An aspartate on a helix marks this site on the Fe-S cluster assembly protein HesB from Nocardioides plantarum. In the starting design, the CDR2 loop of a nanobody curled around it, offering backbone hydrogen bonds to its carboxylate. The structures and binding effects described here were all computed, and none was measured in an experiment.

Target sequence: MLTLTENASTIVRDITAQPEHTETAGLRIAADGDPSSFTIAPVTGAEPADLVVEQAGATVFLDEGAAEVLDDKILDAAIDDQGRVEFALAHQA

Starting nanobody: QVKLQQSGGGLVQPGGSLRLSCAASESILNVISWGWYRQAPGNQRELVATILSGGLTKYADSVKGRFTISRDNAKNTVYLQMNNLEPGDTAVYYCNLVRWLGPNVQGNYWGQGTQVTVSS

Folding the sequences together gives this model.
């Protein structure tokens, strides 16, 4: 199962907490049929077949392809020196 | 197109205070971060303070306890209250806003810069 670093859970929780958000919001990671690349975006809710990962108040939605590929990964996140959010994946030990 | 208008700044003695403002030209949805970076001559730009969309704040170690960032959504403005200023705080301060434009796409916007000079 995908896990999040403390930095990632803190950032994901915060960036998905928009004023117009419902309680069902989260960060969606999707392969969309291409396991070699992913799209990442905040969304207002899961798609019907999404796997839901909840950790430390952060919510991540994975489509079926992403859920399979990311099962042994750790999601990290940081704010770079340009003010942007960067995501990174690492293997679980 | 987001435009950021900065105000405040200027010359102040050590121990003094200043308040910087950064106003967005419109209400901004899907904000990721909004805050300030600074750059002194001969140095790289560095983070000073930023506030994330959900209210989480991040400060450089050198300003913790002296600077406070806040956001007024009704005015589309963020503020940086700078207290107990030191000569090492002398720099050009740049307002920065980052937002989602789409999947994997982030827009990055900078203000024009405001000089802050701390000198006796």
């Amino acid at each position: 199962m995908l896990t999040l670093t403390e930095n990632a859970s803190t950032i994901v929780r915060d960036i998905t907490a928009q004023p117009e958000h419902t309680e069902t919001a989260g960060l969606r990671i999707a392969a969309d049929g291409d396991p070699s690349s992913f799209t990442i975006a905040p969304v207002t809710g899961a798609e019907p077949a999404d796997l839901v990962v909840e950790q430390a108040g952060a919510t991540v939605f994975l489509d079926e392809g992403a859920a399979e590929v990311l099962d042994d990964k750790i999601l990290d996140a940081a704010i770079d020196d340009q003010g942007r959010v960067e995501f990174a994946l690492a293997h679980q030990a | 197109q987001v435009k950021l208008q900065q105000s405040g700044g200027g010359l102040v003695q050590p121990g003094g205070s200043l308040r910087l403002s950064c106003a967005a030209s419109e209400s901004i949805l899907n904000v990721i971060s909004w805050g300030w970076y600074r750059q002194a001559p001969g140095n790289q730009r560095e983070l000073v303070a930023t506030i994330l969309s959900g209210g989480l704040t991040k400060y450089a170690d050198s300003v913790k306890g002296r600077f406070t960032i806040s956001r007024d959504n009704a005015k589309n403005t963020v503020y940086l209250q700078m207290n107990n200023l030191e000569p090492g705080d002398t720099a050009v301060y740049y307002c920065n806003l980052v937002r989602w434009l789409g999947p994997n796409v982030q827009g990055n916007y900078w203000g024009q810069g405001t000089q802050v000079t701390v000198s006796s």

Numbering runs sequentially along each chain rather than by an antibody scheme. While CDR2 held target Asp14, CDR1 touched target Gln18, Gly83 and Val85, and CDR3 lay against the target strands carrying Thr39 to Pro42 and Gly83 to Phe87. Every swap was made in the binder, and each trial was compared with the best design so far, called the parent sequence.

## Trial 1: Position 52

The swap p.Leu52Phe was expected to hurt binding. In CDR2, Leu52 had packed against target Asp14, and with phenylalanine the binder could not be placed reliably. A rigid ring may have been too bulky beside the helix.

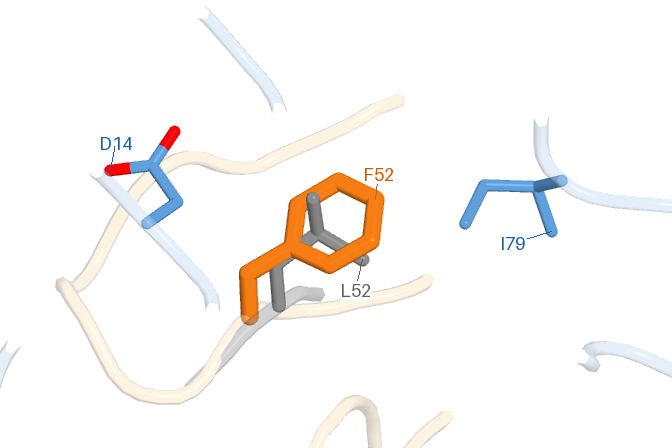
The p.Leu52Phe swap near target Asp14 and Ile79, with the old side chain gray, the new one orange and target residues blue. Each close-up shows one of several predicted models, with close polar atoms joined by dashes; the description keeps to bonds found in a majority of the models.

## Trial 2: Positions 30 and 56

With p.Asn30Ser and p.Leu56Arg, the modelled interface deteriorated. Asn30 in CDR1 had only grazed target Gln18, whereas Leu56 in CDR2 had packed on target Thr10 and Asp14 and bonded to Asp14 through its backbone. Losing the leucine's nonpolar surface was the likelier cause, but the pose was uncertain and the swaps were not separated.

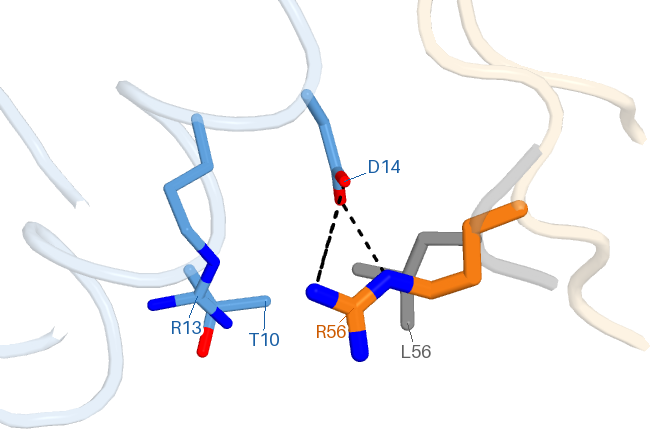
The p.Leu56Arg swap beside target Thr10, Arg13 and Asp14.

## Trial 3: Positions 52 and 54

Combining p.Leu52Tyr with p.Gly54Lys was predicted to hurt, leaving no dependable pose. Tyrosine put another ring where leucine had met target Asp14. Gly54 had bonded to both the backbone and side chain of that aspartate, and lysine, despite its complementary charge, may have resisted a turn that glycine makes easily.

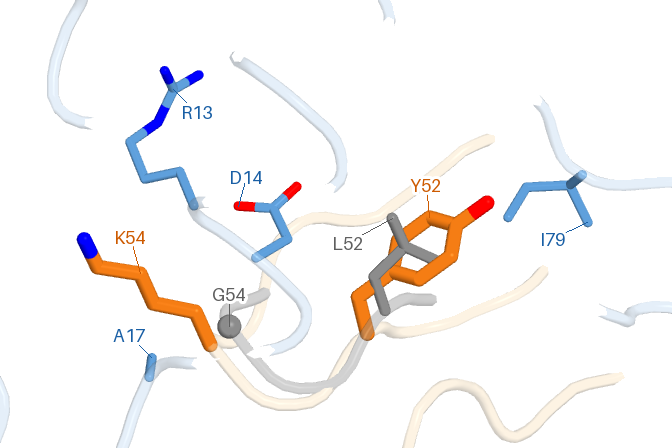
The p.Leu52Tyr and p.Gly54Lys swaps with target Arg13, Asp14, Ala17 and Ile79.

## Trial 4: Positions 53 and 54

The pair p.Ser53Val and p.Gly54Leu made the modelled interface deteriorate, and its geometry became uncertain. Ser53 in CDR2 had hydrogen-bonded to target Asp14 and Gln18. Valine removed its hydroxyl while leucine added bulk at the neighbouring glycine, so either could have disturbed the loop.

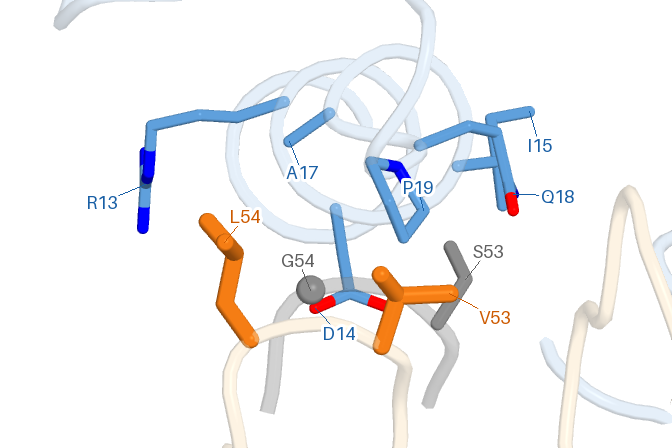
The p.Ser53Val and p.Gly54Leu swaps near target Asp14, Ile15 and Gln18.

## Trial 5: Positions 32 and 106

Together, p.Ile32Arg and p.Gln106Trp were expected to hurt. Ile32 in CDR1 and Gln106 in CDR3 had both packed on target Val85, and the glutamine had also bonded to its backbone. No convincing pose emerged, perhaps because this nonpolar spot suited neither a charge nor a large ring.

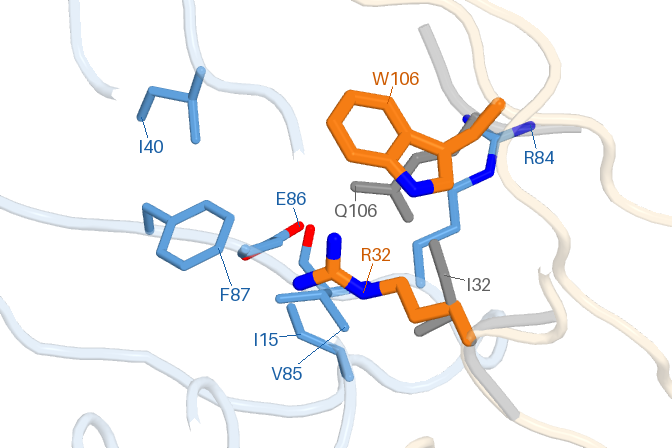
The p.Ile32Arg and p.Gln106Trp swaps, laid onto the parent's pose near target Ile15, Arg84 and Val85.

## Trial 6: Positions 56 and 100

After p.Leu56Lys and p.Trp100Met, the modelled interface deteriorated and the binder's position was in doubt. Leu56 again gave way to a charged residue beside target Thr10 and Asp14. Trp100 in CDR3 had covered target Pro42 and Phe87, which a slender methionine would probably do less well.

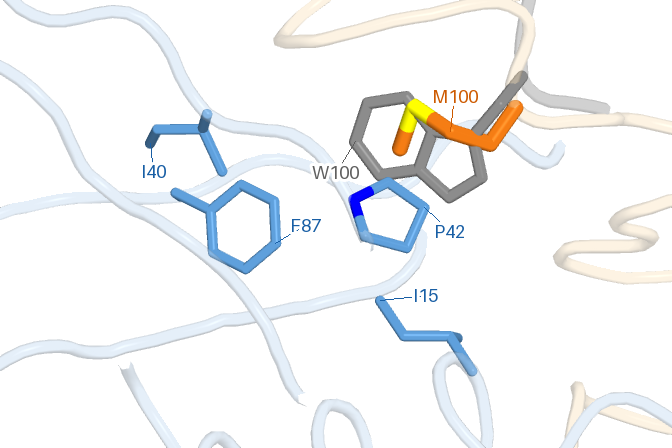
The p.Trp100Met swap, laid onto the parent's pose near target Ile40, Pro42 and Phe87.

## Trial 7: Positions 52 and 55

Introducing p.Leu52Val and p.Gly55Asp was expected to hurt, and the complex could not be modelled with confidence. Valine shortened a side chain that had rested on target Asp14. The new aspartate brought a like charge to where the Gly55 backbone had bonded to Asp14.

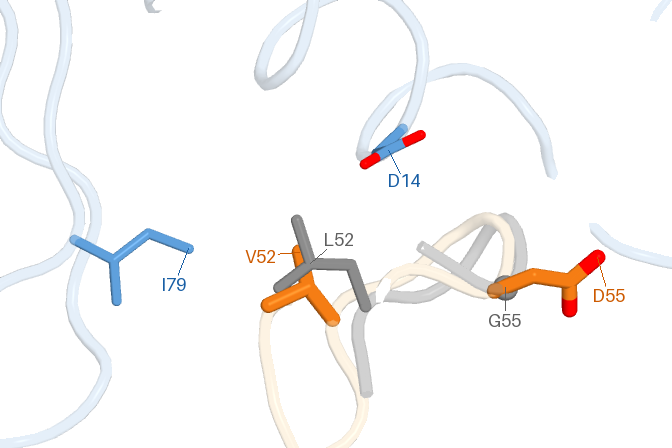
The p.Leu52Val and p.Gly55Asp swaps beside target Asp14 and Ile79.

## Trial 8: Positions 98 and 104

The CDR3 swaps p.Val98Asn and p.Asn104Tyr caused the modelled interface to deteriorate, with no trustworthy pose. Val98 had packed on target Gly83 and Arg84. Asn104 had packed on target Thr39 and bonded to the backbones of Phe38 and Ile40. A short amide suits an exposed strand edge, and tyrosine probably could not copy it, though the polar residue at 98 may also have contributed.

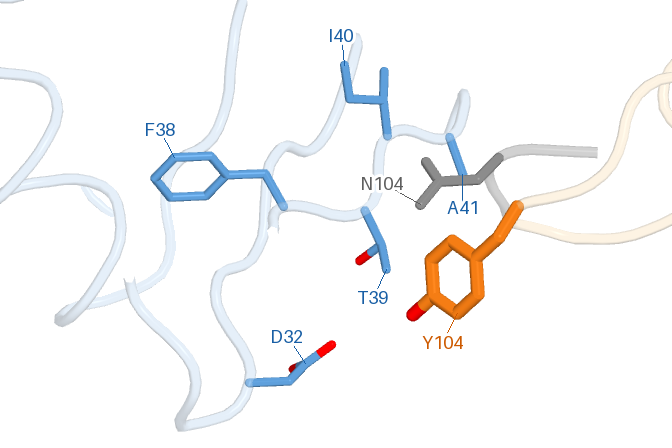
The p.Asn104Tyr swap beside target Phe38, Thr39 and Ile40.

## Trial 9: Position 52

On its own, p.Leu52Asn was predicted to hurt. The packing on target Asp14 gave way to an unresolved pose. Since asparagine is close to leucine in size, the position appeared to need nonpolar character as well as the right shape.

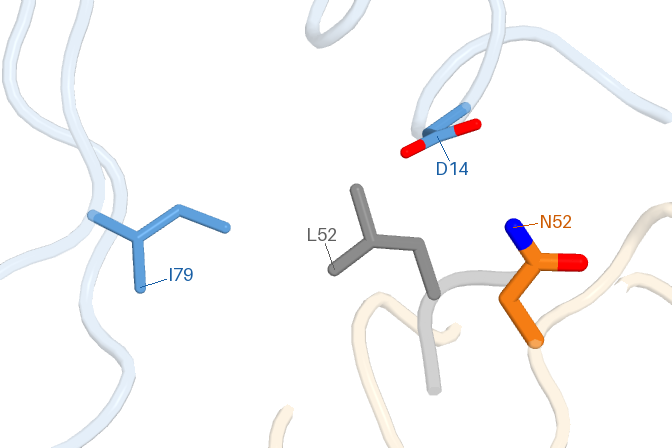
The p.Leu52Asn swap with target Asp14 and Ile79.

## Trial 10: Position 30

With p.Asn30Arg, the modelled interface was essentially unchanged. A glancing contact with target Gln18 became an equally faint one with target Pro42, and binder Val31 lost its backbone bond to Gln18. This peripheral position seemed to tolerate a long, charged side chain, but the swap was not kept.

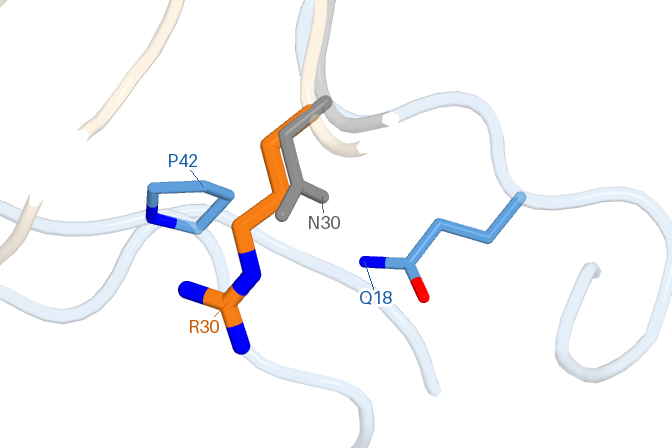
The p.Asn30Arg swap with target Gln18 and Pro42.

## Trial 11: Positions 30 and 103

Pairing p.Asn30Thr with p.Pro103Leu was expected to hurt and left the binder without a clear placement. Asn30 had contributed little, but Pro103 in CDR3 had packed on target Thr39 and Ala41. Proline also restrains the backbone, so its removal may have loosened the loop next to binder Asn104.

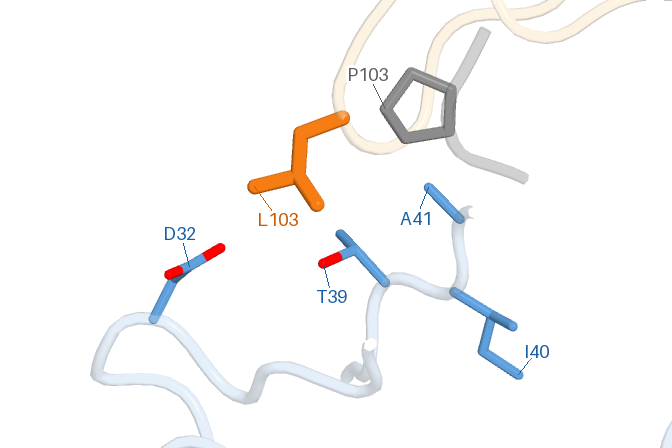
The p.Pro103Leu swap near target Thr39, Ile40 and Ala41.

## Trial 12: Position 55

The modelled interface deteriorated when p.Gly55Asp was made alone. No reliable pose remained to show the backbone bond to target Asp14. Charge repulsion or the loss of glycine's flexibility could explain this, and the swap may have been enough to account for trial 7.

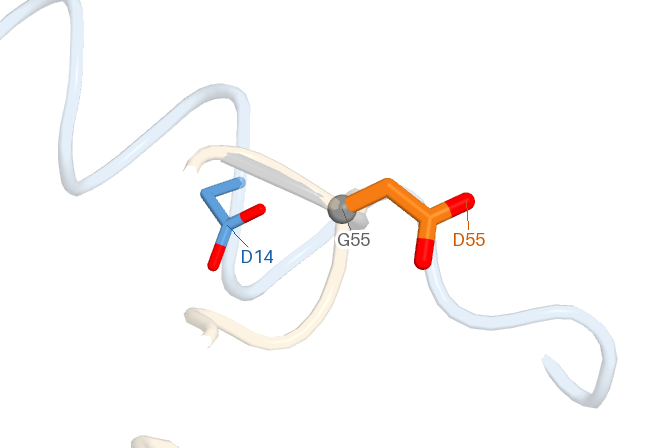
The p.Gly55Asp swap next to target Asp14.

## Trial 13: Positions 31 and 52

The swaps p.Val31Thr and p.Leu52Trp were expected to hurt, and again the pose was doubtful. Val31 in CDR1 had bonded to target Gln18 through its backbone, which threonine could in principle also do. Suspicion therefore fell on tryptophan crowding target Asp14, in keeping with the other rings tried at 52.

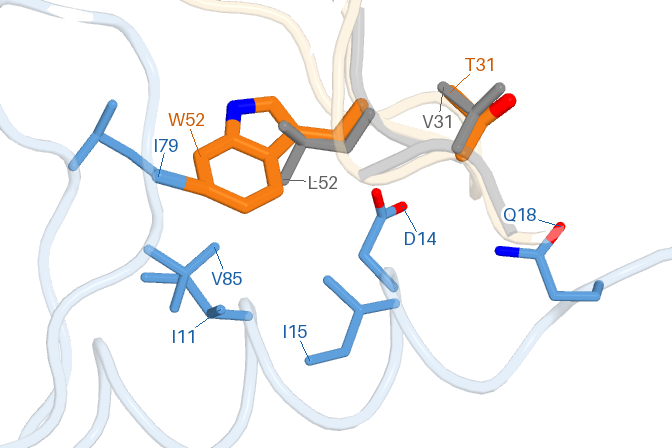
The p.Val31Thr and p.Leu52Trp swaps near target Asp14, Ile15, Gln18 and Ile79.

## Trial 14: Position 108

With p.Asn108Val, the modelled interface improved greatly. Asn108 in CDR3 had bonded to the backbone of target Gln82, whereas valine packed on target Arg84, whose long aliphatic stem can partner a nonpolar group. Binder Asn96 took up a bond to the Gln82 backbone, so the binder apparently gained packing without abandoning that polar group. Although binder Trp100 lost contact with target Phe87, this variant became the parent sequence.

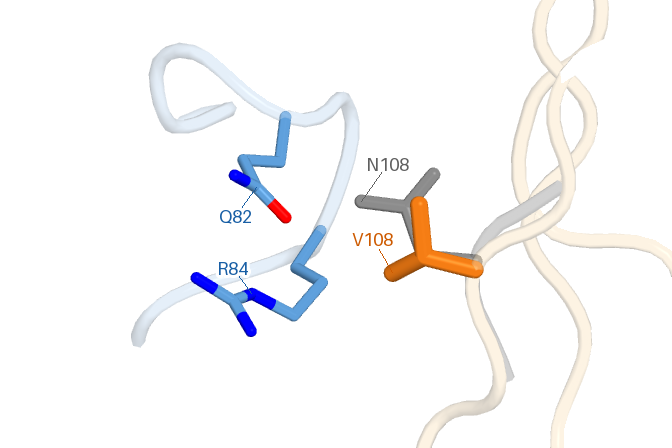
The p.Asn108Val swap beside target Gln82 and Arg84.

## Trial 15: Position 32

The swap p.Ile32Leu was expected to make little difference. Leucine kept the contact with target Val85 and reached target Ile15, while binder Ser53 lost its bond to the backbone of target Asp14. The gain and loss may have cancelled, and the parent sequence kept isoleucine.

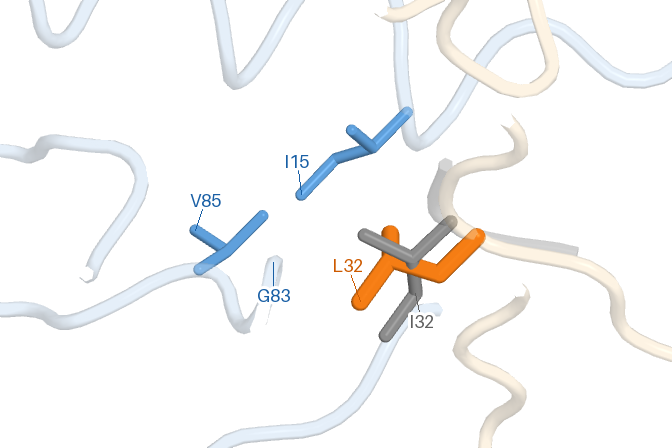
The p.Ile32Leu swap among target Ile15, Gly83 and Val85.

## Trial 16: Positions 34 and 53

Together, p.Trp34Arg and p.Ser53Tyr were expected to help. Tyr53 gave up the serine's bond to the backbone of target Asp14, but kept its own backbone bond to that residue and packed on target Ile15 and Ala17. Binder Tyr37 also gained packing on target Gln82, and binder Leu52 on target Ile79.

Neither residue at 34, in CDR1, touched the target steadily. The added packing at 53 was thus the more visible explanation, although an indirect effect of arginine could not be excluded. Both swaps entered the parent sequence.

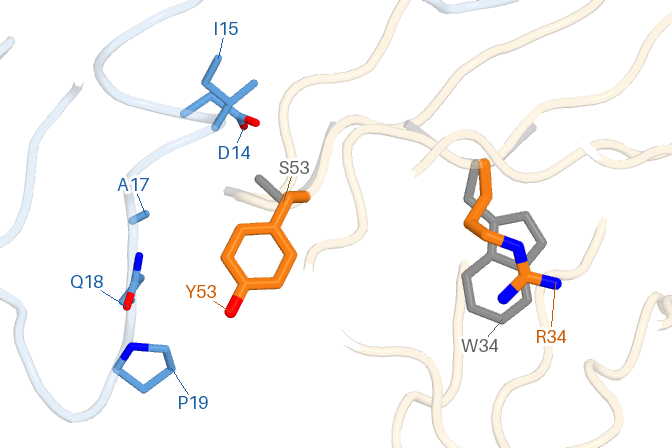
The p.Trp34Arg and p.Ser53Tyr swaps, with target Asp14, Ile15, Ala17 and Gln18.

## Trial 17: Positions 52 and 108

Under p.Leu52Asp and p.Val108Ser, the modelled interface deteriorated sharply and no credible pose was found. Leu52 had packed on target Asp14 and Ile79, and Val108 on target Arg84. Both nonpolar side chains became polar, and a carboxylate was introduced near Asp14, so the damage could have come from either side.

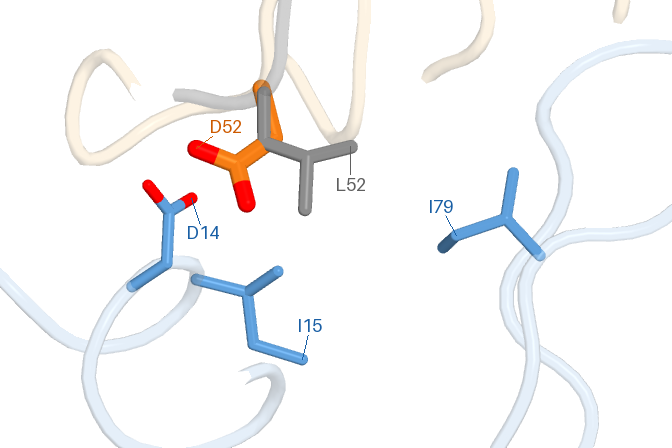
The p.Leu52Asp swap, laid onto the parent's pose near target Asp14, Ile15 and Ile79.

## Trial 18: Position 58

The single swap p.Lys58Ile was predicted to help. Lys58 in CDR2 had made no lasting target contact, but isoleucine packed on target Ile79, probably extending the nonpolar patch shared with binder Leu52. Binder Ile32 and Trp100 also picked up packing on target Val85. The swap was carried into the parent sequence.

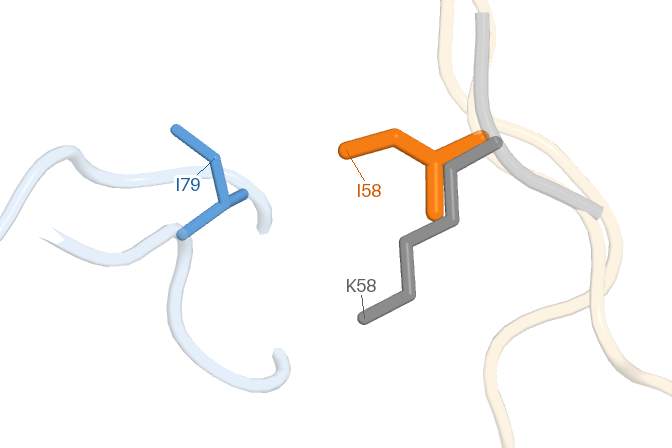
The p.Lys58Ile swap next to target Ile79.

## Trial 19: Positions 30 and 53

With p.Asn30Leu and p.Tyr53Ile, the modelled interface improved. Asn30 had lacked a steady partner in this parent, whereas Leu30 packed on target Gln18 and bonded to it through the backbone. Ile53 kept the contacts with target Asp14 and Ile15 and exchanged Ala17 for Gln18 and Pro19. Both swaps were retained, with their separate contributions unknown. The tolerance of isoleucine here suggested that the swap of Gly54 had been the greater problem in trial 4.

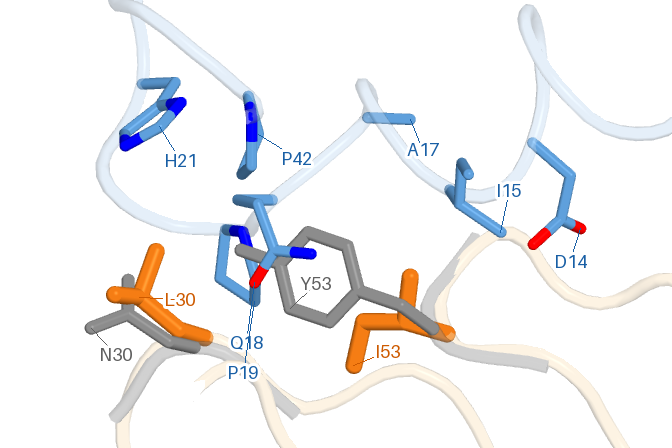
The p.Asn30Leu and p.Tyr53Ile swaps near target Asp14, Ile15, Gln18 and Pro19.

## The resulting design

The best design overall came from trial 19 and differed from the start by p.Asn30Leu, p.Trp34Arg, p.Ser53Ile, p.Lys58Ile and p.Asn108Val. Its interface was modelled with confidence and was predicted to be far better than the original.

Final nanobody: QVKLQQSGGGLVQPGGSLRLSCAASESILLVISRGWYRQAPGNQRELVATILIGGLTIYADSVKGRFTISRDNAKNTVYLQMNNLEPGDTAVYYCNLVRWLGPNVQGVYWGQGTQVTVSS

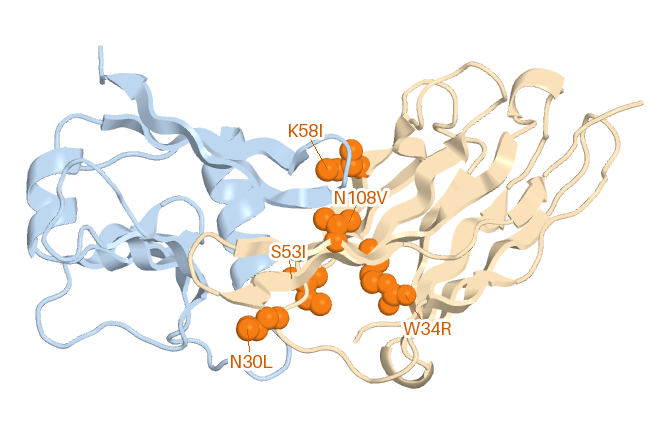
The final complex, with the target pale blue, the binder pale orange and side chains that differ from the start as orange spheres.

## What the target wants

The predictions favored holding target Asp14 with the backbone of binder residues 53 to 56, keeping glycine at 54 and 55 and leucine at 52 and 56. Around that centre they favored aliphatic packing: Val108 on target Arg84 and Ile58 on target Ile79, each supported by a single swap, and Leu30 and Ile53 around target Gln18, supported only as a pair.

On the strands, the preferred models kept binder Ile32 and Gln106 at target Val85, Val98 at Gly83 and Arg84, Trp100 at Pro42, Pro103 at Ala41, and the Asn104 amide against the backbone of Phe38 and Ile40. Leucine served equally well at 32, but the evidence for the rest came from paired swaps.

The clearest things to avoid, according to the predictions, were phenylalanine or asparagine at 52 and aspartate at 55. Paired swaps also argued against other replacements at 52, side chains at 54 and positive charges at 56. Overall, the models favored preserving the backbone hydrogen bonds and adding nonpolar contact around them.